The target is a bacterial protein containing a ketopantoate reductase N-terminal domain. Its binding site is largely hydrophobic, running from an aromatic-rich helix, across several strands and a second helix, to a cluster of loops.

Target sequence: MNIDYLIIGQGLVGTWLGYFLKQRNISFLKVSRSPSSPNVISYENIDKSLLDSHTLIINTTPLGMYPNTESAPSIPYQHLTPSHYLFDLVYNPDKTIFLQNGEAMGAIIENGKDMLRIQADASWEIWNS

The starting design is a 63-residue, three-helix minibinder: MTEKEILKESKRIMKEEGSLREVLEFAAMLRNFIAETAEEYGEEAAEKLEKELEKRFKKEFGQ

Here is the predicted structure of the unmutated complex.
Amino acid sequence: MNIDYLIIGQGLVGTWLGYFLKQRNISFLKVSRSPSSPNVISYENIDKSLLDSHTLIINTTPLGMYPNTESAPSIPYQHLTPSHYLFDLVYNPDKTIFLQNGEAMGAIIENGKDMLRIQADASWEIWNS
Amino acid sequence: MTEKEILKESKRIMKEEGSLREVLEFAAMLRNFIAETAEEYGEEAAEKLEKELEKRFKKEFGQ
């Protein structure tokens, strides 16, 4: 089963992650305020159908990172479900607004700090299955 | 961590097809490195570093 990725951000980190996913032939879509290619969309074009088909969502932006902790990517969080898995590369604070909003809808959440403690091998198997 | 070390580790991960967890850990470190540069040296310095790294990544892994 292929899991499509939604990568939020087009900066250095999102670009690097895109090269990795492309090398692995993993299908993904990028989100940017200024889309510049066919596989990049604007935030306003994210709807329920897109979120239903892109259940692994990775925030690569600095939104929500200390000290500007009240910001978050502008996605339609009300469409998230327990089938969604949210990764935020921010690890300060431990639970960003992005993650809080996803958790409120039942999504599985993880931050960069949690990834540094390798106990969630089950998460890895989900991504590789 | 230095820019040179970042490029070396990035190449290693791509060449060895590192685990997804390893990739995401590196991505998190990279984002924080840019953020720390902005905090210490200002937004202009961080933007320059980010553009330079992005250019090198495109050269190394693009096309």
């Amino acid at each position: 089963m292929n899991i499509d990725y939604l990568i939020i951000g087009q900066g250095l980190v999102g670009t690097w992650l895109g090269y990795f996913l492309k090398q692995r032939n993993i299908s993904f879509l990028k989100v940017s305020r200024s889309p510049s290619s066919p596989n990049v969309i604007s935030y306003e074009n994210i709807d329920k159908s897109l979120l239903d088909s892109h259940t692994l969502i990775i925030n690569t932006t600095p939104l929500g990172m200390y000290p500007n902790t009240e910001s978050a990517p502008s996605i339609p969080y009300q469409h998230l479900t327990p089938s969604h898995y949210l990764f935020d590369l921010v690890y300060n604070p431990d639970k960003t607004i992005f993650l809080q909003n996803g958790e409120a809808m039942g999504a599985i959440i993880e931050n960069g700090k949690d990834m540094l403690r390798i106990q969630a091998d089950a998460s890895w198997e989900i991504w590789n299955s | 961590m230095t820019e040179k070390e970042i490029l070396k580790e990035s190449k290693r991960i791509m060449k060895e097809e590192g685990s997804l967890r390893e990739v995401l850990e590196f991505a998190a470190m990279l984002r924080n490195f840019i953020a720390e540069t902005a905090e210490e040296y200002g937004e202009e310095a961080a933007e320059k570093l980010e553009k330079e790294l992005e250019k090198r990544f495109k050269k190394e892994f693009g096309q």

Binder helices 1 and 3 meet the target helix bearing L12, W16, Y19 and F20, while helix 2 spans the site and reaches the target loops around P62 and L89. Nothing here is measured in a lab: the structures and the effect of each substitution are computed predictions.

## Step 1: F57->I

Binder F57, on helix 3, rests against target L12 and W16. The predicted complex with F57->I is about as tight as the starting one, so the start is kept. Isoleucine touches target W16 and Y19, which suggests that a ring is not essential here.

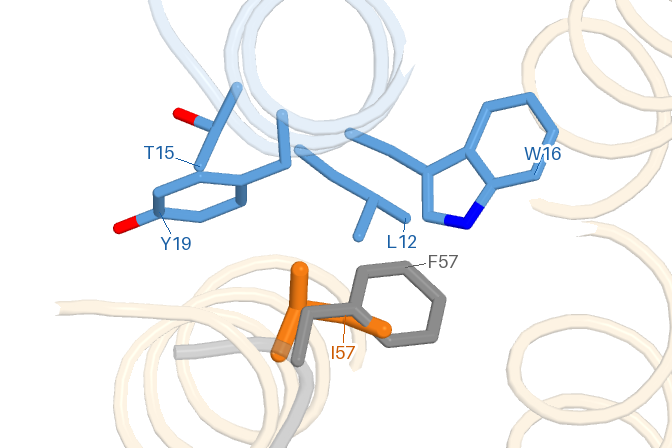
F57->I near target L12, T15, W16 and Y19, with the old side chain gray, the new one orange and target residues blue. The close-ups each come from a single predicted structure, whose polar contacts are dashed; the discussion ignores those that don't recur across predictions.

## Step 2: R31->F

Binder R31, on helix 2, lies against target V13, P62 and L89. The predicted affinity with R31->F exceeds that of the start, making this the best design so far. The ring keeps those partners and adds target T60, T61, M65 and V90. It probably fills this mostly nonpolar pocket better than a flexible, charged side chain.

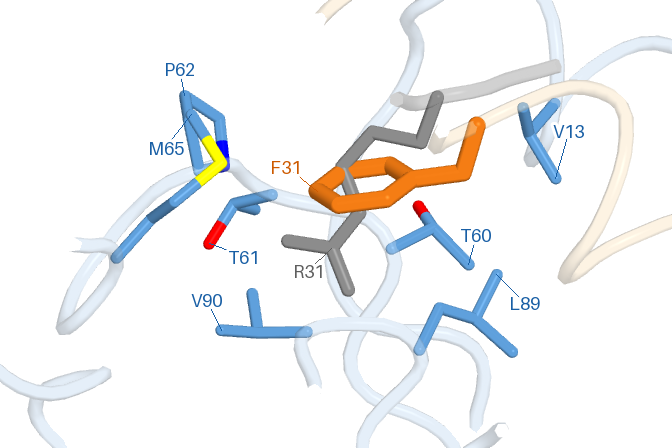
R31->F among target V13, T60, T61, P62, M65, L89 and V90.

## Step 3: L24->Y + F31->I + F57->M

Binder L24 touches target F87 and W124, F31 occupies the loop pocket, and F57 meets target L12, W16 and Y19. With these substitutions, modelled binding appears diminished. Binder Y24 reaches target I58 and I118, but M57 loses target Y19, and I31 keeps only target V13 and L89. An underfilled pocket is a plausible cause, though it is not isolated.

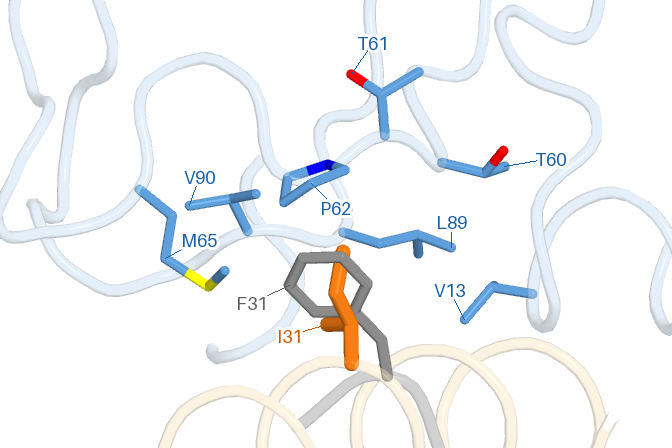
F31->I beside target V13, P62, M65 and L89.

## Step 4: A27->M + A28->H + E50->L

Binder A27 sits against target L17, A28 grazes target L89 and G112, and E50 touches target L12. The predicted interaction suffers badly. Binder M27 adds target V13, W16 and L89, H28 meets target Y91 and G112, and L50 stays on target L12. A hydrogen bond from binder N32 to the target L89 backbone disappears. The added bulk may keep helix 2 from seating properly.

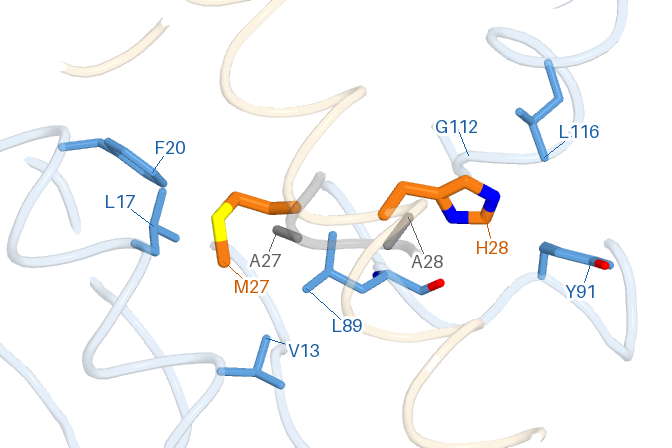
A27->M + A28->H near target V13, L17, L89, Y91 and G112.

## Step 5: E17->D + R21->H + F57->N

Binder E17 brushes target R24, R21 skims target L116, D121 and W124, and F57 covers target L12, W16 and Y19. The complex with this variant is predicted to be looser than with the best design so far. Binder D17 changes little, H21 meets target A120 and W124, and N57 retains only target Y19. A small polar amide probably covers that hydrophobic patch poorly, although the other substitutions may contribute.

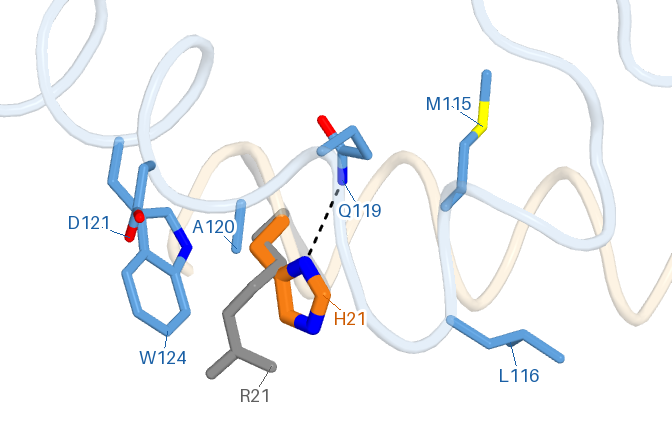
R21->H near target L116, A120, D121 and W124.

## Step 6: L20->F + F31->W + E54->R

Binder L20 contacts target F20, F31 sits in the loop pocket, and E54 touches target L12. The computed affinity of this variant trails that of the best design so far. The new phenylalanine finds target Y5, L56 and W127, and the arginine hydrogen-bonds to target T15 and the Q10 backbone. Tryptophan gains target Y91 but loses T60 and T61, so it may fit the pocket less well. The contacts alone do not settle the cause.

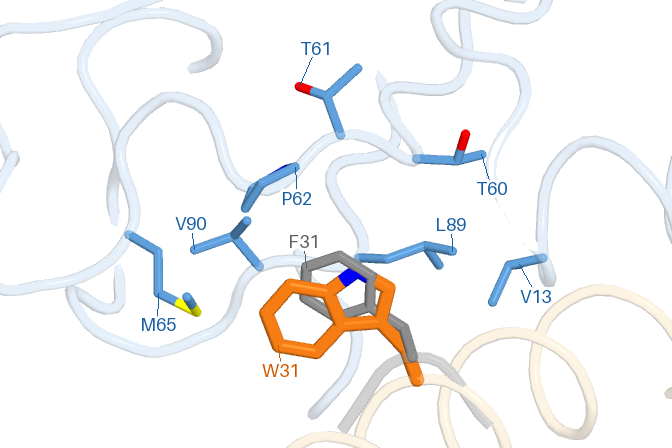
F31->W beside target T60, T61, P62, M65 and L89.

## Step 7: F26->V

Binder F26 leans on target W16. In the presence of F26->V, predicted binding is diminished. Valine still touches target W16, which gains binder A27 and L30 as neighbours but loses I13 and M14. The larger ring probably helps organize the packing of helix 1 around this tryptophan.

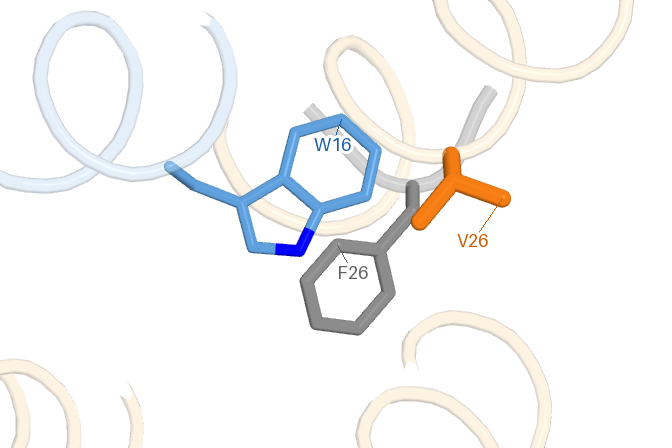
F26->V next to target W16.

## Step 8: I13->V + V23->A + A35->M

Binder I13 and V23 both contact target W16 and F20, while A35 hardly reaches target M65. The predicted interaction benefits greatly, and this becomes the best design so far. Binder M35 now lies against target M65, A23 keeps both partners, and V13 keeps target W16. The backbones of binder V13 and M14 hydrogen-bond to target R24. Smaller side chains may let the binder settle closer while methionine extends the loop contact, but the credit cannot be divided.

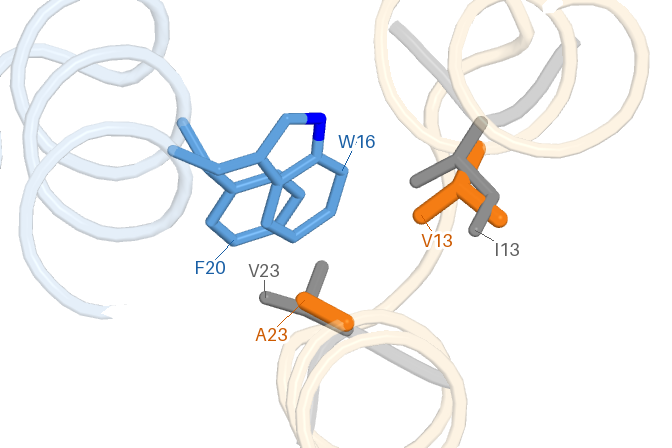
I13->V + V23->A near target W16 and F20, with the old binder laid onto the new pose.

## Step 9: L30->F

Binder L30 rests on target L12 and V13. The modelled complex bearing L30->F is likely looser than with the best design so far. Phenylalanine touches the same two residues, so the contacts do not explain the loss; leucine's shape may simply fit better.

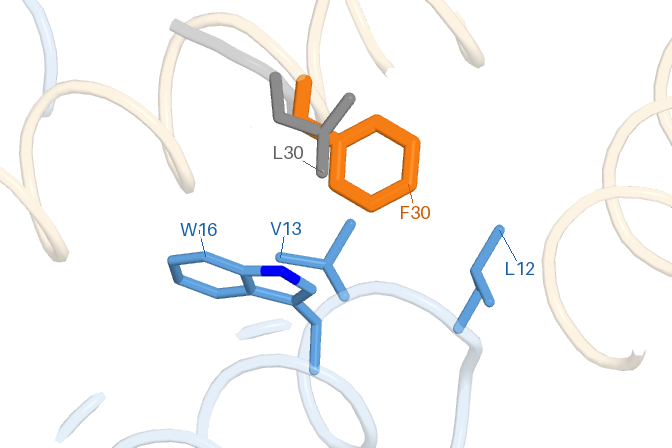
L30->F beside target L12, V13 and W16.

## Step 10: S10->A + K11->R + A27->G

Binder S10 hydrogen-bonds to target W16, K11 has no lasting target contact, and A27 touches target L17. The expected affinity falls below that of the best design so far. Binder A10 touches target W16 without the hydrogen bond, R11 remains unengaged, and G27 loses target L17. Either loss could matter, and glycine may also destabilize the helix.

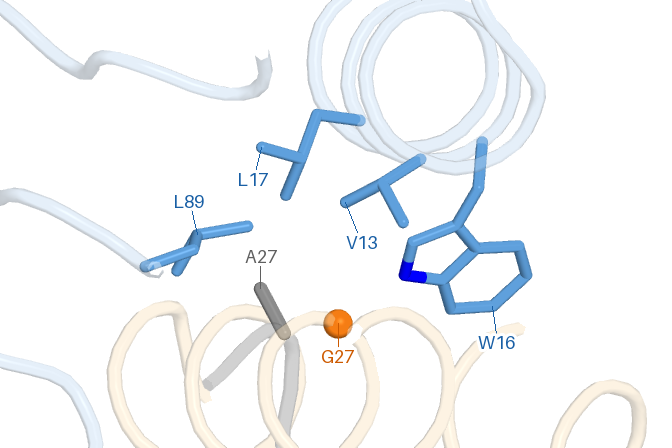
A27->G near target V13, W16, L17 and L89.

## Step 11: E9->F + S10->F + A28->L

Binder E9 touches target W127, S10 hydrogen-bonds to target W16, and A28 lies against target M115. With these substitutions, predicted binding drops sharply. Binder F9 adds target I126, F10 trades the hydrogen bond for nonpolar contact, and L28 adds target L89 and G112. The bond from binder M14 to target R24 is lost. As in step 4, crowding at position 28 is a possible cause.

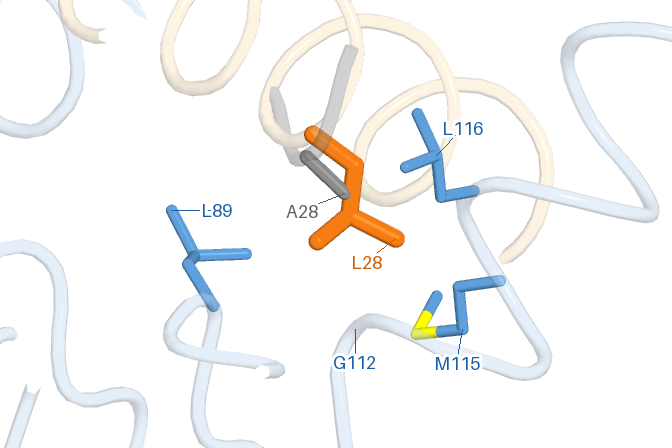
A28->L among target L89, G112, M115 and L116.

## Step 12: S19->V + L20->G + N32->L

Binder S19 grazes target F20, L20 touches target Y5, and N32 meets target Y91. The modelled interaction suffers heavily. Binder V19 reaches target R24 and I26, and L32 adds target L116, but G20 almost lets go of target Y5. The binder shifts, and its V13 and G18 backbones lose their hydrogen bonds to target R24. Altering the turn into helix 2 may disturb that anchor.

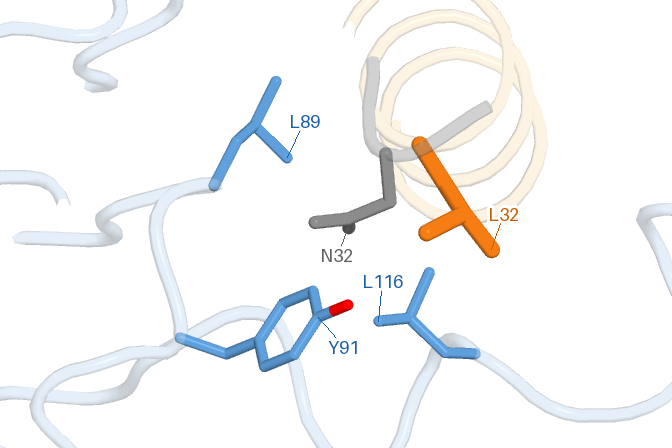
N32->L near target L89, Y91 and L116.

## Step 13: E25->R + A27->G + F57->L

Binder E25 contacts target M115, A27 contacts target L17, and F57 spans target L12, W16 and Y19. The resulting complex is predicted to be looser than with the best design so far. Binder R25 adds target I118, but G27 again loses target L17, and L57 keeps only target W16. Thinner packing along this target helix probably outweighs the gain.

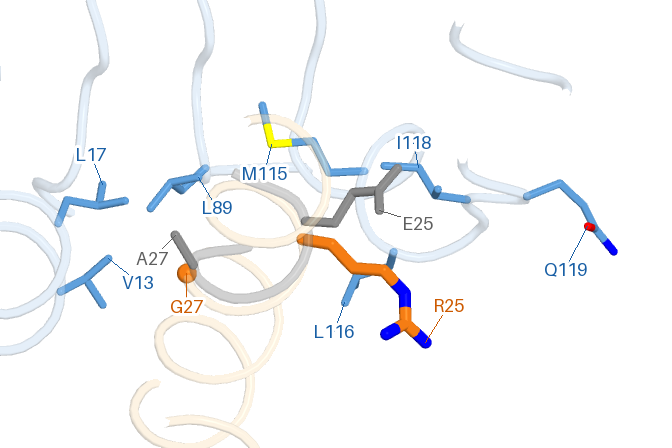
E25->R + A27->G near target V13, L17, L89, M115 and I118.

## Step 14: A23->H + L30->I + I34->D

Binder A23 sits against target W16 and F20, L30 against target L12 and V13, and I34 against target L12. The predicted affinity trails far behind that of the best design so far. Binder H23 hydrogen-bonds to target R24, which loses its bond to binder V13. Binder I30 adds target W16, while D34 puts a charge against target L12. That mismatch and the bulk at position 23 are both plausible causes.

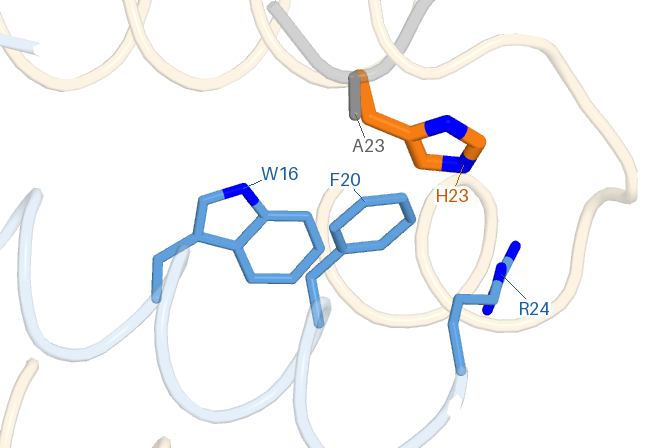
A23->H beside target W16, F20 and R24.

## Step 15: E54->L

Binder E54 only brushes target L12 and T15. In the presence of E54->L, computed binding appears essentially unaffected, and the substitution is not kept. Leucine makes fuller contact with both residues, suggesting that extra packing at this edge is worth little.

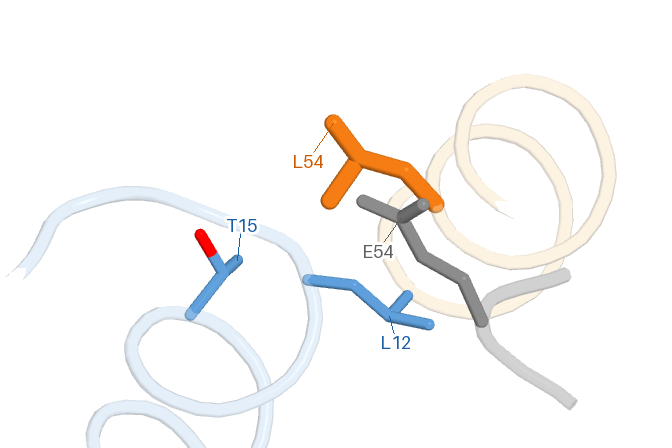
E54->L next to target L12 and T15.

## Step 16: A23->V + F57->Q + F61->L

Binder A23 touches target W16 and F20, F57 covers target L12, W16 and Y19, and F61 meets target Y19. The predicted interaction suffers greatly. Binder V23 and L61 keep their positions' partners, but Q57 retains only target W16, and binder M14 loses target Y19 and its bond to target R24. Polarity at 57 and restored bulk at 23 may both contribute.

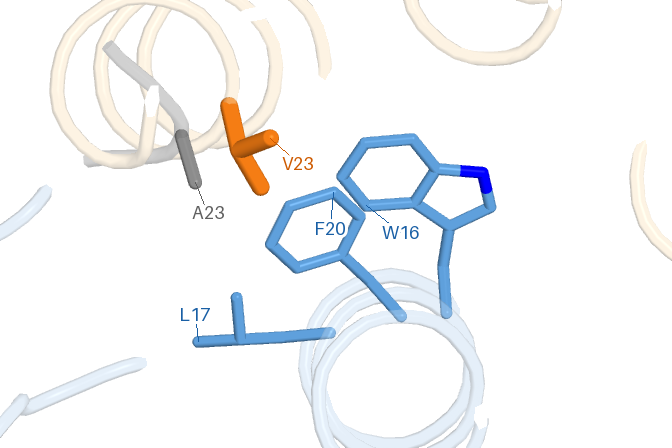
A23->V near target W16, L17 and F20.

## What this target wants

The best design overall comes from step 8. It carries I13->V + V23->A + R31->F + A35->M and is predicted to bind far better than the start, with a confidently modelled interface.

Final sequence: MTEKEILKESKRVMKEEGSLREALEFAAMLFNFIMETAEEYGEEAAEKLEKELEKRFKKEFGQ

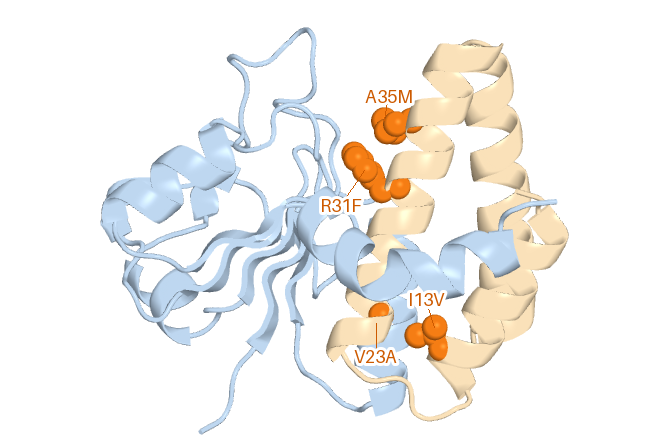
The final complex, with the target pale blue, the binder pale orange and side chains that differ from the start as orange spheres.

The predictions favor phenylalanine at binder position 31, in the pocket formed by target T61, P62, L89 and V90; this is the only gain traced to a single substitution. They also favor, as a group, methionine at 35 against target M65 and the smaller valine and alanine at 13 and 23, which come with backbone hydrogen bonds to target R24.

Along the target helix from L12 to F20, they favor well-fitted hydrophobic cover from binder M14, F26, L30, I34, F57 and F61. Phenylalanine does better than valine at 26, leucine does better than phenylalanine at 30, and position 57 tolerates isoleucine.

What to avoid is less certain, since it comes mostly from combined substitutions. The predictions disfavor designs with bulk at binder 23, 27 or 28, glycine at 20 or 27, polar side chains at 34 or 57, or no hydrogen-bonding serine at 10. Several of these add contacts and still fare worse, so fit appears to matter more than reach.